Nanobody variants against a bacterial methyltransferase DNA binding domain protein

The target was a bacterial methylated-DNA-[protein]-cysteine S-methyltransferase DNA binding domain-containing protein.

Target sequence: MLDEALIYEILSVVSEIPAGCVATYGQIAALIGRPKNARVVGRVLHGSELYGDFPCHRVVNHAGRLVPGWDAQSALLAEEGVPFRDERHVALSRCQWTP

Starting nanobody, numbered sequentially along the chain: EVQLVESGGGLVQAGGSLRLFCAASGFPVFVLRMAWLRQAPGKRREWVADITYLGRTNYADSVKDRFTISRDNAKNTVSLQMNSLKPEDTAIYFCARLRPFNSADPEERQAAADYWGQGTQVTVSS

Predicted complex (target, then binder):
Amino acid sequence: MLDEALIYEILSVVSEIPAGCVATYGQIAALIGRPKNARVVGRVLHGSELYGDFPCHRVVNHAGRLVPGWDAQSALLAEEGVPFRDERHVALSRCQWTP
Amino acid sequence: EVQLVESGGGLVQAGGSLRLFCAASGFPVFVLRMAWLRQAPGKRREWVADITYLGRTNYADSVKDRFTISRDNAKNTVSLQMNSLKPEDTAIYFCARLRPFNSADPEERQAAADYWGQGTQVTVSS
């Protein structure tokens, strides 16, 4: 069972990502002081609906790749003005969040 | 057990300064957003300021540039420095813990509070 404090730390950081920006799983892990735990970030975001409606669509992998199987993610990001380099990758250098 | 205890309130003349303190127990203050809310006589409780997990600070328009929220992780406290006080700042001030939210709207910030203390009275005389 994941520690609730860890879940809240991850979700707190995710809630700070502005519209039009993205963050990587590794970036979120580093911001909470656990840089080796990017997989845990992904697990927390997958189950985040139990804790509310969070902007999980703004989280991508280190290459800027969207979540496999989440077809709506690209439309959500495009509505926010996030630039893409192809249909499944955002242009990270132009949209990565600098908190 | 989560507990928030406010202190530092009192009577101050307009133009004066006051510093409020909030002692938290049962959780580390850096884990969630911490906020100050206030309730003036006959008014609804309103959000005043908050500080996020990453240390970013936000203020209501009515207090911007006069109030400063800060957090001391070692002492597990949150404080509110209030300068250039006005009679309109007279209220009971509450320290609050906010659940994560995805909005800049002051009403949603106030509604996110899941714990708050008994409050401390601030009275600003003209």

All structures and changes in binding described here were predictions, not measurements.

The first mutant changed the binder's leucine 54 to glutamate and ranked far worse than the starting design, which remained the reference. Leu54, in CDR2, had packed against target Glu16 and Trp97 and made a backbone hydrogen bond to Glu16. The mutant could not be placed reliably on the target, plausibly because it traded a hydrophobic contact for a negative charge beside another carboxylate.

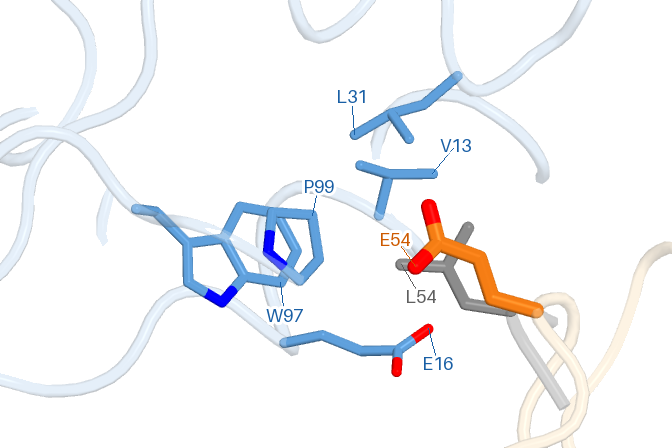
Leucine 54 to glutamate, laid onto the earlier pose, with the old side chain gray, the new one orange and target residues including Glu16 and Trp97 blue. The close-ups each come from a single predicted structure, whose polar contacts are dashed; the description keeps to bonds found in a majority of the models.

Changing phenylalanine 30 to arginine in CDR1 was predicted to improve binding, and this mutant became the reference. Both side chains only grazed target Glu9, so the contacts did not explain the gain. A positive charge near that acid may have helped, as may the removal of an aromatic ring with little to pack against.

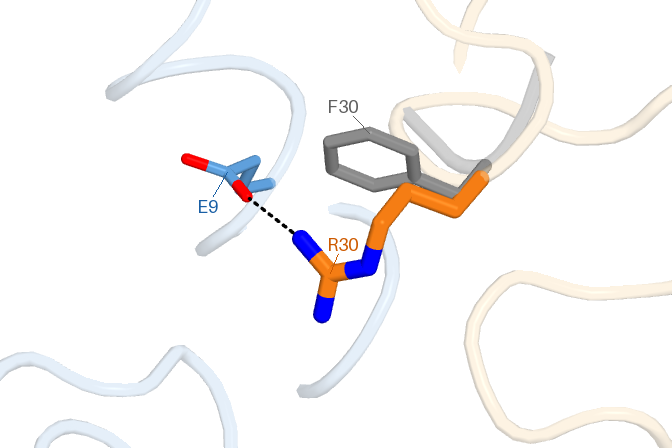
Phenylalanine 30 to arginine, beside target Glu9.

Tyrosine 53 to tryptophan, together with phenylalanine 101 to valine, was predicted to bind far worse. Tyr53 in CDR2 had hydrogen-bonded to target Glu9 and rested against the helical residues Glu9, Ser12, Val13 and Ile32, whereas Phe101 in CDR3 had only brushed target Ser15 and Phe54. No dependable complex emerged. The larger indole may have fitted poorly, but the substitutions were not separated.

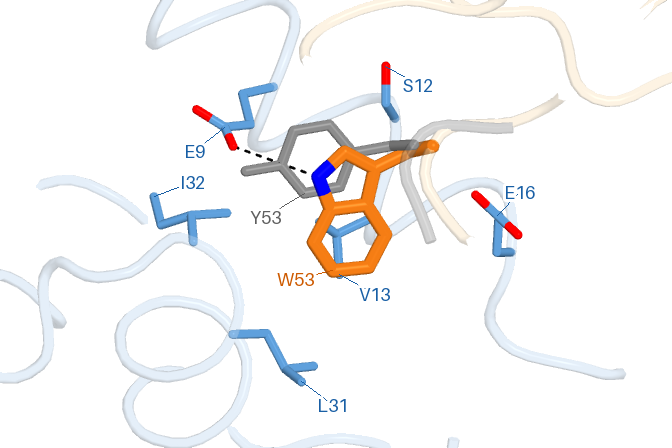
Tyrosine 53 to tryptophan, among target Glu9, Ser12, Val13 and Ile32.

On its own, tyrosine 53 to phenylalanine ranked worse than the reference. The ring kept its packing partners and also reached target Leu31, but without the hydroxyl it lost the hydrogen bond to target Glu9. This suggested that the polar tip of the tyrosine contributed something that extra packing could not replace.

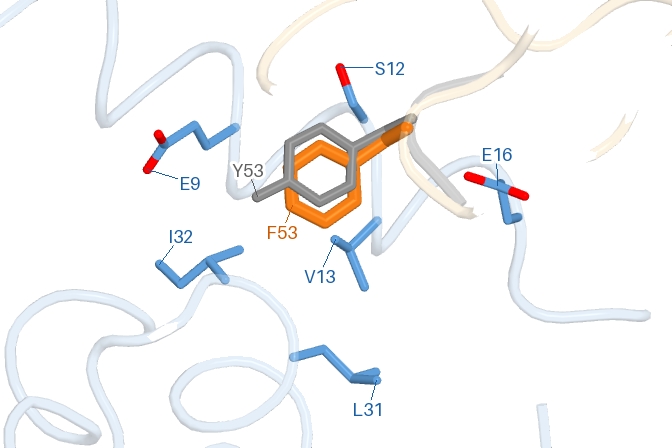
Tyrosine 53 to phenylalanine, with target Glu9, Val13, Leu31 and Ile32.

A CDR2 mutant combining threonine 52 to serine with arginine 56 to phenylalanine was predicted to impair binding severely. Thr52 had both hydrogen-bonded to and packed against target Glu16, while the binder's Arg56 lay at the fringe of target Glu16, Trp97 and Pro99. The mutant's position on the target was uncertain. Serine kept a hydroxyl, but losing either the threonine methyl group or the nearby positive charge could have loosened the hold on Glu16.

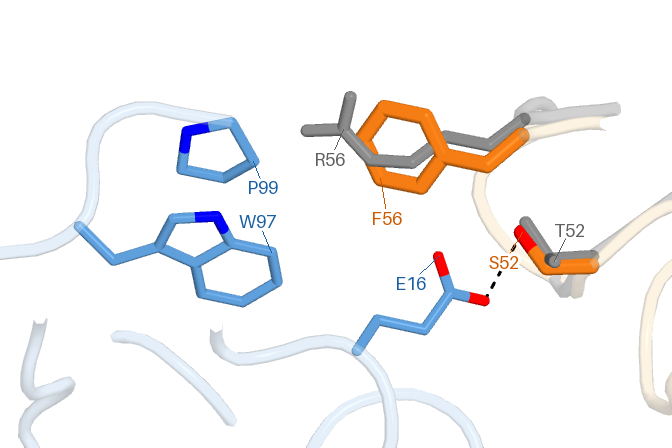
Arginine 56 to phenylalanine and threonine 52 to serine, near target Glu16, Trp97 and Pro99.

Pairing threonine 52 to serine with proline 100 to asparagine also ranked far worse, and gave no trustworthy pose. In the reference, Pro100 of CDR3 sat against target Tyr8, Leu11 and Phe54, a largely hydrophobic patch that would seem a poor home for an amide. The serine could also have weakened the contact with target Glu16, so this mutant alone did not locate the damage.

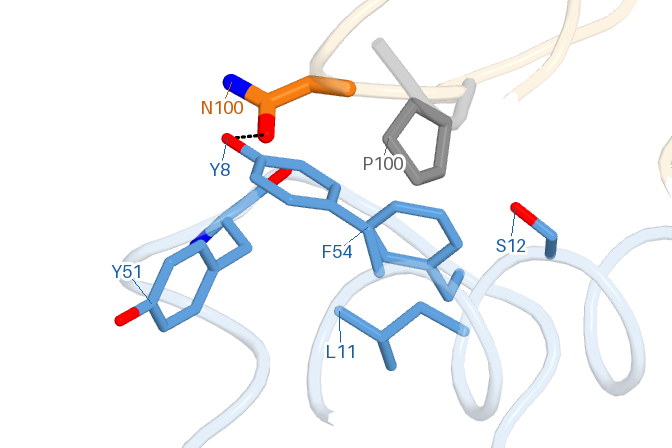
Proline 100 to asparagine, facing target Tyr8, Leu11 and Phe54.

Predicted binding diminished sharply with leucine 32 to phenylalanine plus tyrosine 53 to alanine. Leu32 in CDR1 had leaned on target Tyr8, and the binder's Tyr53 had stretched across target Glu9, Ser12, Val13 and Ile32. No convincing arrangement was found for the mutant. Removing both ring and hydroxyl from position 53 was a likely cause, although added bulk at 32 may have contributed.

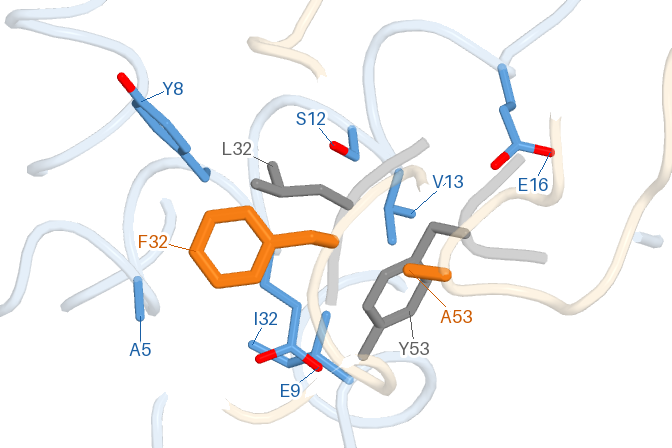
Tyrosine 53 to alanine and leucine 32 to phenylalanine, with target Tyr8, Glu9, Val13 and Ile32.

The mutant carrying valine 31 to threonine and asparagine 102 to phenylalanine was predicted to bind far better. In CDR1, Val31 had only skimmed target Glu9 and Ser12, whereas Thr31 packed against Glu9. In CDR3, Asn102 had contacted target Pro55 and hydrogen-bonded to the backbone of Asp53; Phe102 gave up that bond and covered target Ser15, Phe54 and Pro55. Burying an aromatic ring there plausibly outweighed the lost bond, though neither substitution was tested alone. Both joined Arg30 in the new reference.

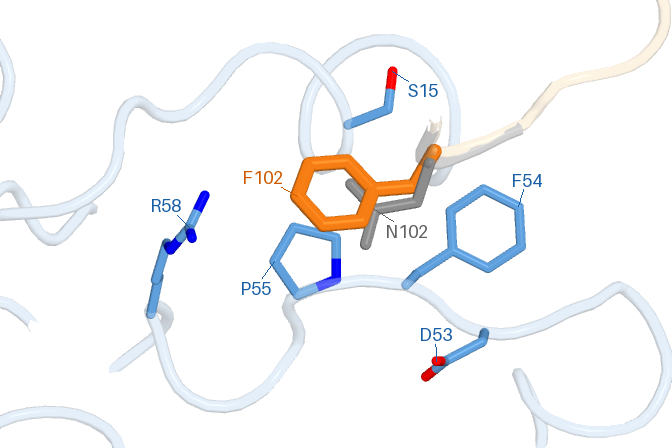
Asparagine 102 to phenylalanine, against target Ser15, Asp53, Phe54 and Pro55.

Against that reference, tyrosine 53 to phenylalanine with proline 100 to asparagine ranked far worse. Tyr53 had by then added a backbone hydrogen bond with target Glu16 to its bond with Glu9. The mutant removed the tyrosine hydroxyl along with the proline ring that met target Tyr8, Leu11 and Phe54. It had no reliable pose, perhaps because two loops were disturbed at once.

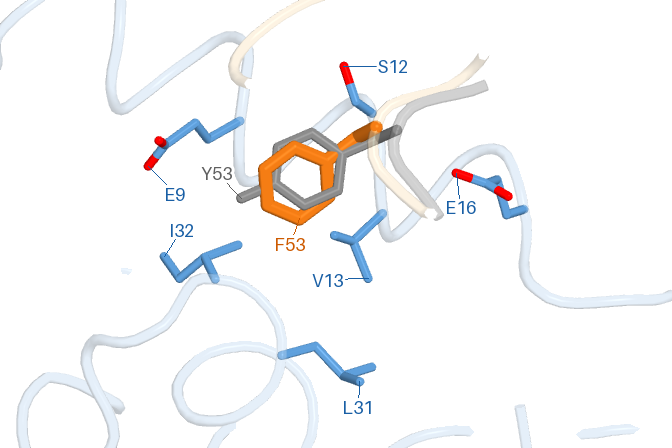
Tyrosine 53 to phenylalanine, near target Glu9, Ser12, Val13 and Glu16.

Substituting arginine 33 to lysine in CDR1 was predicted to diminish binding. Arg33 had hydrogen-bonded to target Ser15, while lysine made no lasting contact with the target. Since the charge was preserved, the difference probably lay in the longer reach or bonding geometry of the guanidinium group.

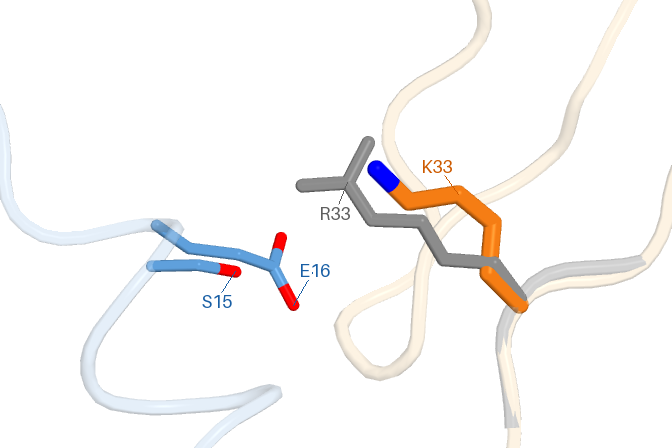
Arginine 33 to lysine, beside target Ser15 and Glu16.

When arginine 33 to lysine was joined by leucine 54 to lysine, the mutant ranked far worse and could not be positioned with confidence. The replaced residues had supplied the bond to target Ser15 and the packing against target Glu16 and Trp97. The drop exceeded that for Lys33 alone, implicating position 54. With both charges having fared badly there, hydrophobic packing appeared to matter more than complementing the charge of Glu16.

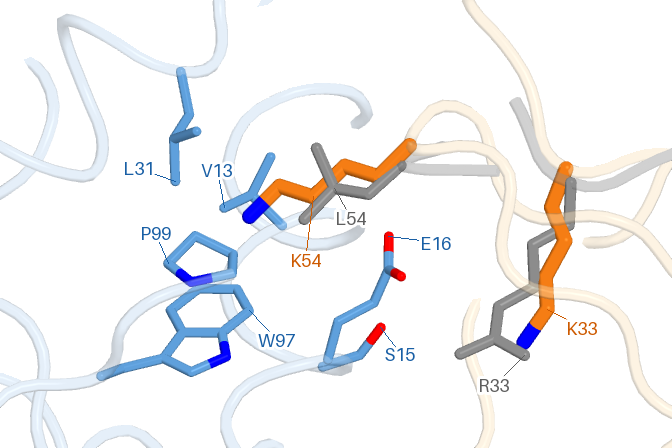
Leucine 54 to lysine and arginine 33 to lysine, laid onto the earlier pose near target Ser15, Glu16 and Trp97.

Proline 100 to leucine was predicted to impair binding greatly. Leucine retained the contacts with target Tyr8, Leu11 and Phe54 and added Ser12. Elsewhere, the binder's Leu54 gained packing with target Val13, while its Thr31 lost packing with target Glu9. These modest shifts did not account for so large a loss. Proline restricts the backbone, and it may have held CDR3 in a shape that leucine could not maintain.

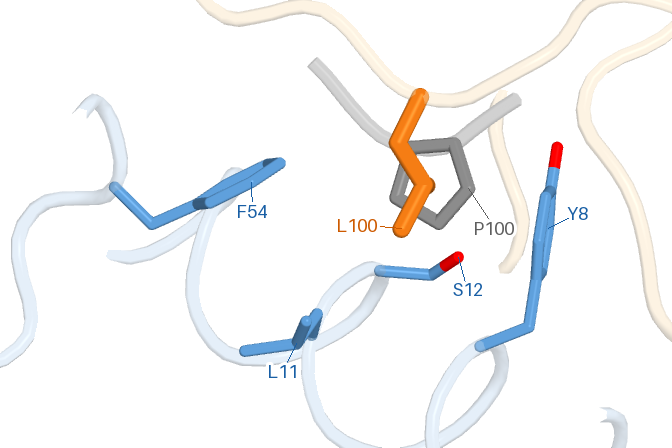
Proline 100 to leucine, with target Tyr8, Leu11, Ser12 and Phe54.

Tested singly, proline 100 to asparagine likewise ranked far worse. The packing against target Tyr8, Leu11 and Phe54 gave way to a complex too uncertain to interpret. Asparagine offered neither the rigidity nor the nonpolar surface of proline, and it could by itself have accounted for the poor ranking of the earlier pairs that contained it.

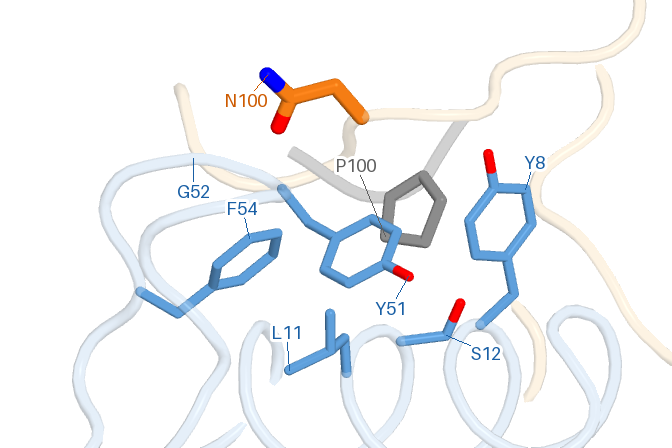
Proline 100 to asparagine, laid onto the earlier pose beside target Tyr8, Leu11 and Phe54.

A mutant with tyrosine 53 to phenylalanine and phenylalanine 101 to glutamine was predicted to bind far worse. Phe53 kept only its packing against target Ser12 and Val13, losing the hydrogen bonds to Glu9 and Glu16, and the binder's Arg33 lost its bond to target Ser15. Gln101 stayed as marginal to target Ser15 and Phe54 as its predecessor. The visible losses centred on position 53, but an indirect effect of the glutamine could not be excluded.

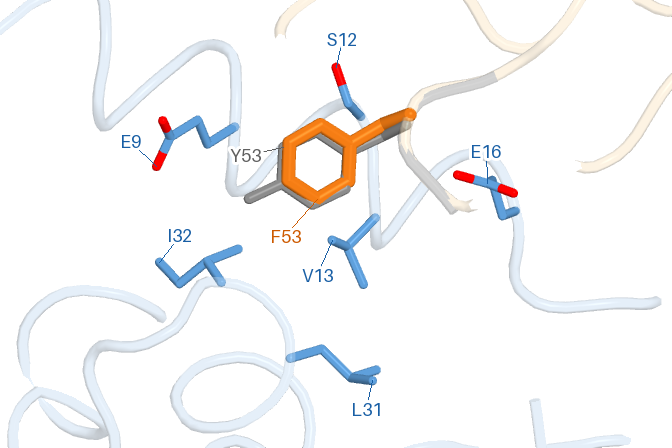
Tyrosine 53 to phenylalanine, among target Glu9, Ser12, Val13 and Ile32.

Combining tyrosine 53 to tryptophan with proline 100 to leucine ranked far worse, leaving no credible pose. This altered both the residue bonded to target Glu9 and the one seated on target Tyr8, Leu11 and Phe54. Because the leucine had already been very costly alone, the result said little about tryptophan except that it provided no rescue.

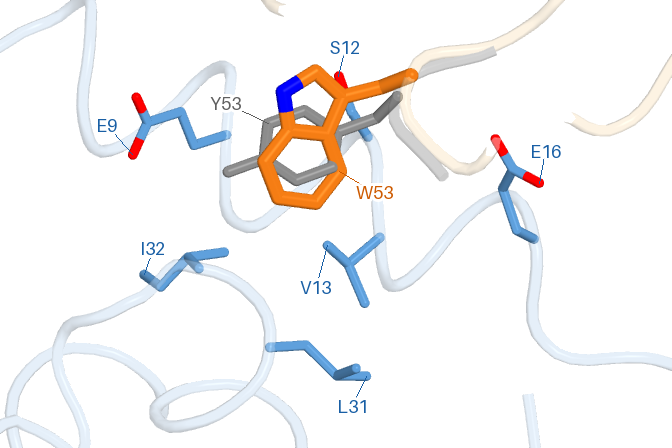
Tyrosine 53 to tryptophan, near target Glu9, Val13, Glu16 and Ile32.

Leucine 32 to tryptophan and leucine 54 to serine were together predicted to diminish binding greatly. The first leucine had contacted target Tyr8 and the second target Glu16 and Trp97, and the mutant had no well-defined placement. Serine may have been too small and polar to cover Trp97, or the new tryptophan may have crowded Tyr8.

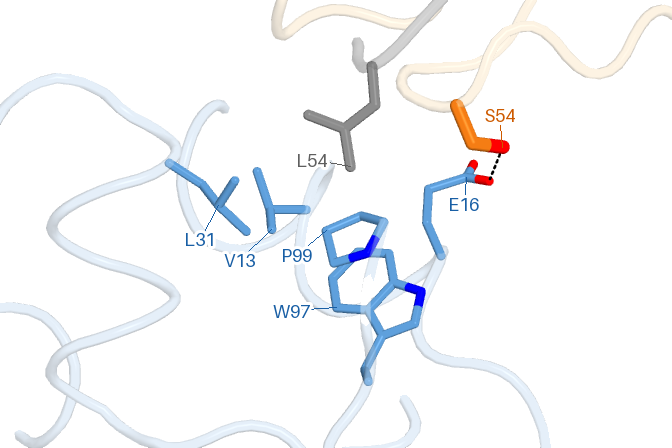
Leucine 54 to serine, facing target Val13, Glu16 and Trp97.

With leucine 32 to methionine and asparagine 58 to glutamate, the nanobody ranked better, and both substitutions were carried into the reference. Met32 packed against target Tyr8 as leucine had, position 58 in CDR2 made no persistent target contact before or after, and the binder's Arg33 lost its hydrogen bond to target Ser15. The contacts therefore left the gain unexplained. Flexible methionine may have settled more comfortably against the ring, but its effect was not isolated.

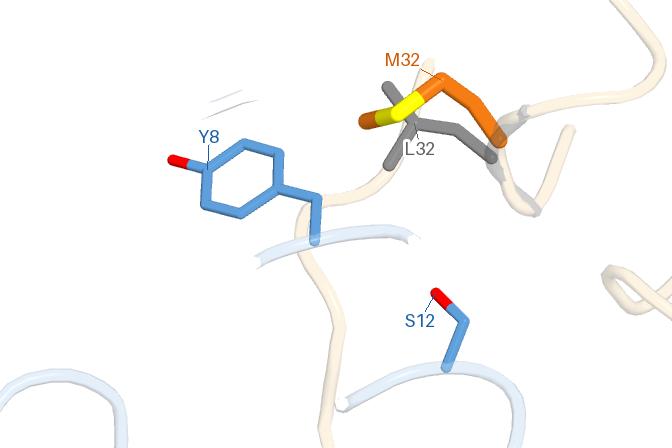
Leucine 32 to methionine, beside target Tyr8 and Ser12.

Changing leucine 54 to threonine along with phenylalanine 102 to arginine was predicted to impair binding severely. Leu54 had covered target Glu16 and Trp97, and the binder's Phe102 had covered target Ser15, Phe54 and Pro55. No secure pose remained. Each site received a more polar side chain, so lost hydrophobic packing at either could have been responsible.

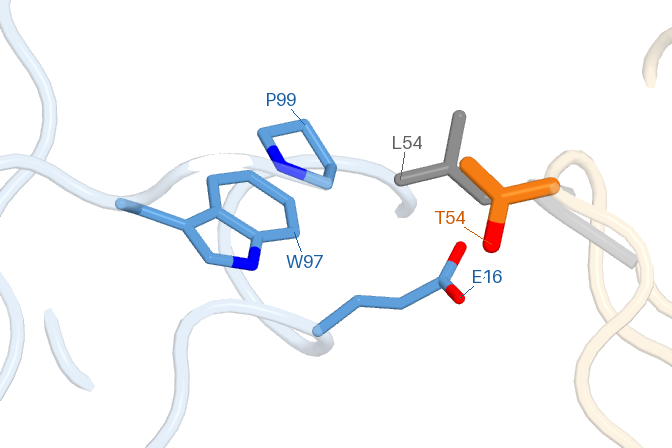
Leucine 54 to threonine, laid onto the earlier pose with target Glu16, Trp97 and Pro99.

Proline 100 to asparagine with phenylalanine 102 to asparagine ranked far worse. Asn100 hydrogen-bonded to target Ser12 and the backbone of Tyr8 and lay against Ser12 and Phe54, but no longer packed against Tyr8 or Leu11. The binder's Asn102 scarcely reached target Asp53 and Pro55. Its Tyr53 also lost the bonds to target Glu9 and Glu16, and its Arg99 lost packing with target Tyr8. The new polar contacts apparently could not repay losses spread across the interface.

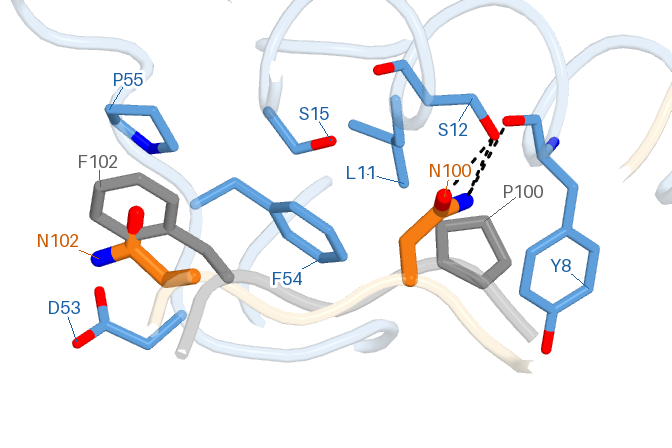
Proline 100 to asparagine and phenylalanine 102 to asparagine, with target Tyr8, Ser12, Phe54 and Pro55.

The best design overall carried phenylalanine 30 to arginine, valine 31 to threonine, leucine 32 to methionine, asparagine 58 to glutamate and asparagine 102 to phenylalanine. It was predicted to bind far better than the start, with a confidently modelled interface.

Final sequence: EVQLVESGGGLVQAGGSLRLFCAASGFPVRTMRMAWLRQAPGKRREWVADITYLGRTEYADSVKDRFTISRDNAKNTVSLQMNSLKPEDTAIYFCARLRPFFSADPEERQAAADYWGQGTQVTVSS

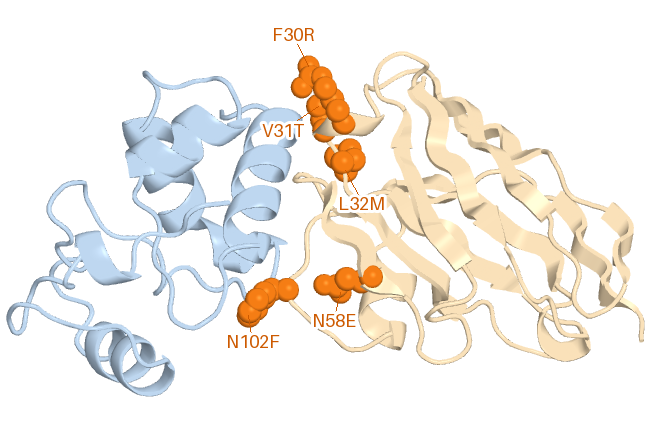
The whole final complex, with the target pale blue, the binder pale orange and the side chains that differ from the start as orange spheres.

The predictions favored a binder that combined polar bonds to target Glu9 and Glu16 with hydrophobic packing nearby. In CDR2, this meant tyrosine at 53, offering a ring to the helices and a hydroxyl to target Glu9, and leucine at 54 against target Trp97. The binder's Thr52 and Arg56 engaged target Glu16 in the final model, by a hydrogen bond and a salt bridge respectively. In CDR3, it meant proline at 100 on target Tyr8, Leu11 and Phe54, and phenylalanine at 102 over target Ser15, Phe54 and Pro55. The binder's Thr31 lay against target Glu9 and its Met32 and Arg99 against target Tyr8, while arginine was preferred to phenylalanine at 30 and to lysine at 33. Support for the new residues at 31, 32, 58 and 102 came only from paired substitutions.

The predictions argued most clearly against replacing the binder's Pro100, removing the hydroxyl of Tyr53 or putting a charge at 54. Resizing residue 53, or placing large aromatics at 32, serine at 52, small polar residues at 54 or arginine at 102, also ranked poorly, but only in combinations where the cause remained uncertain.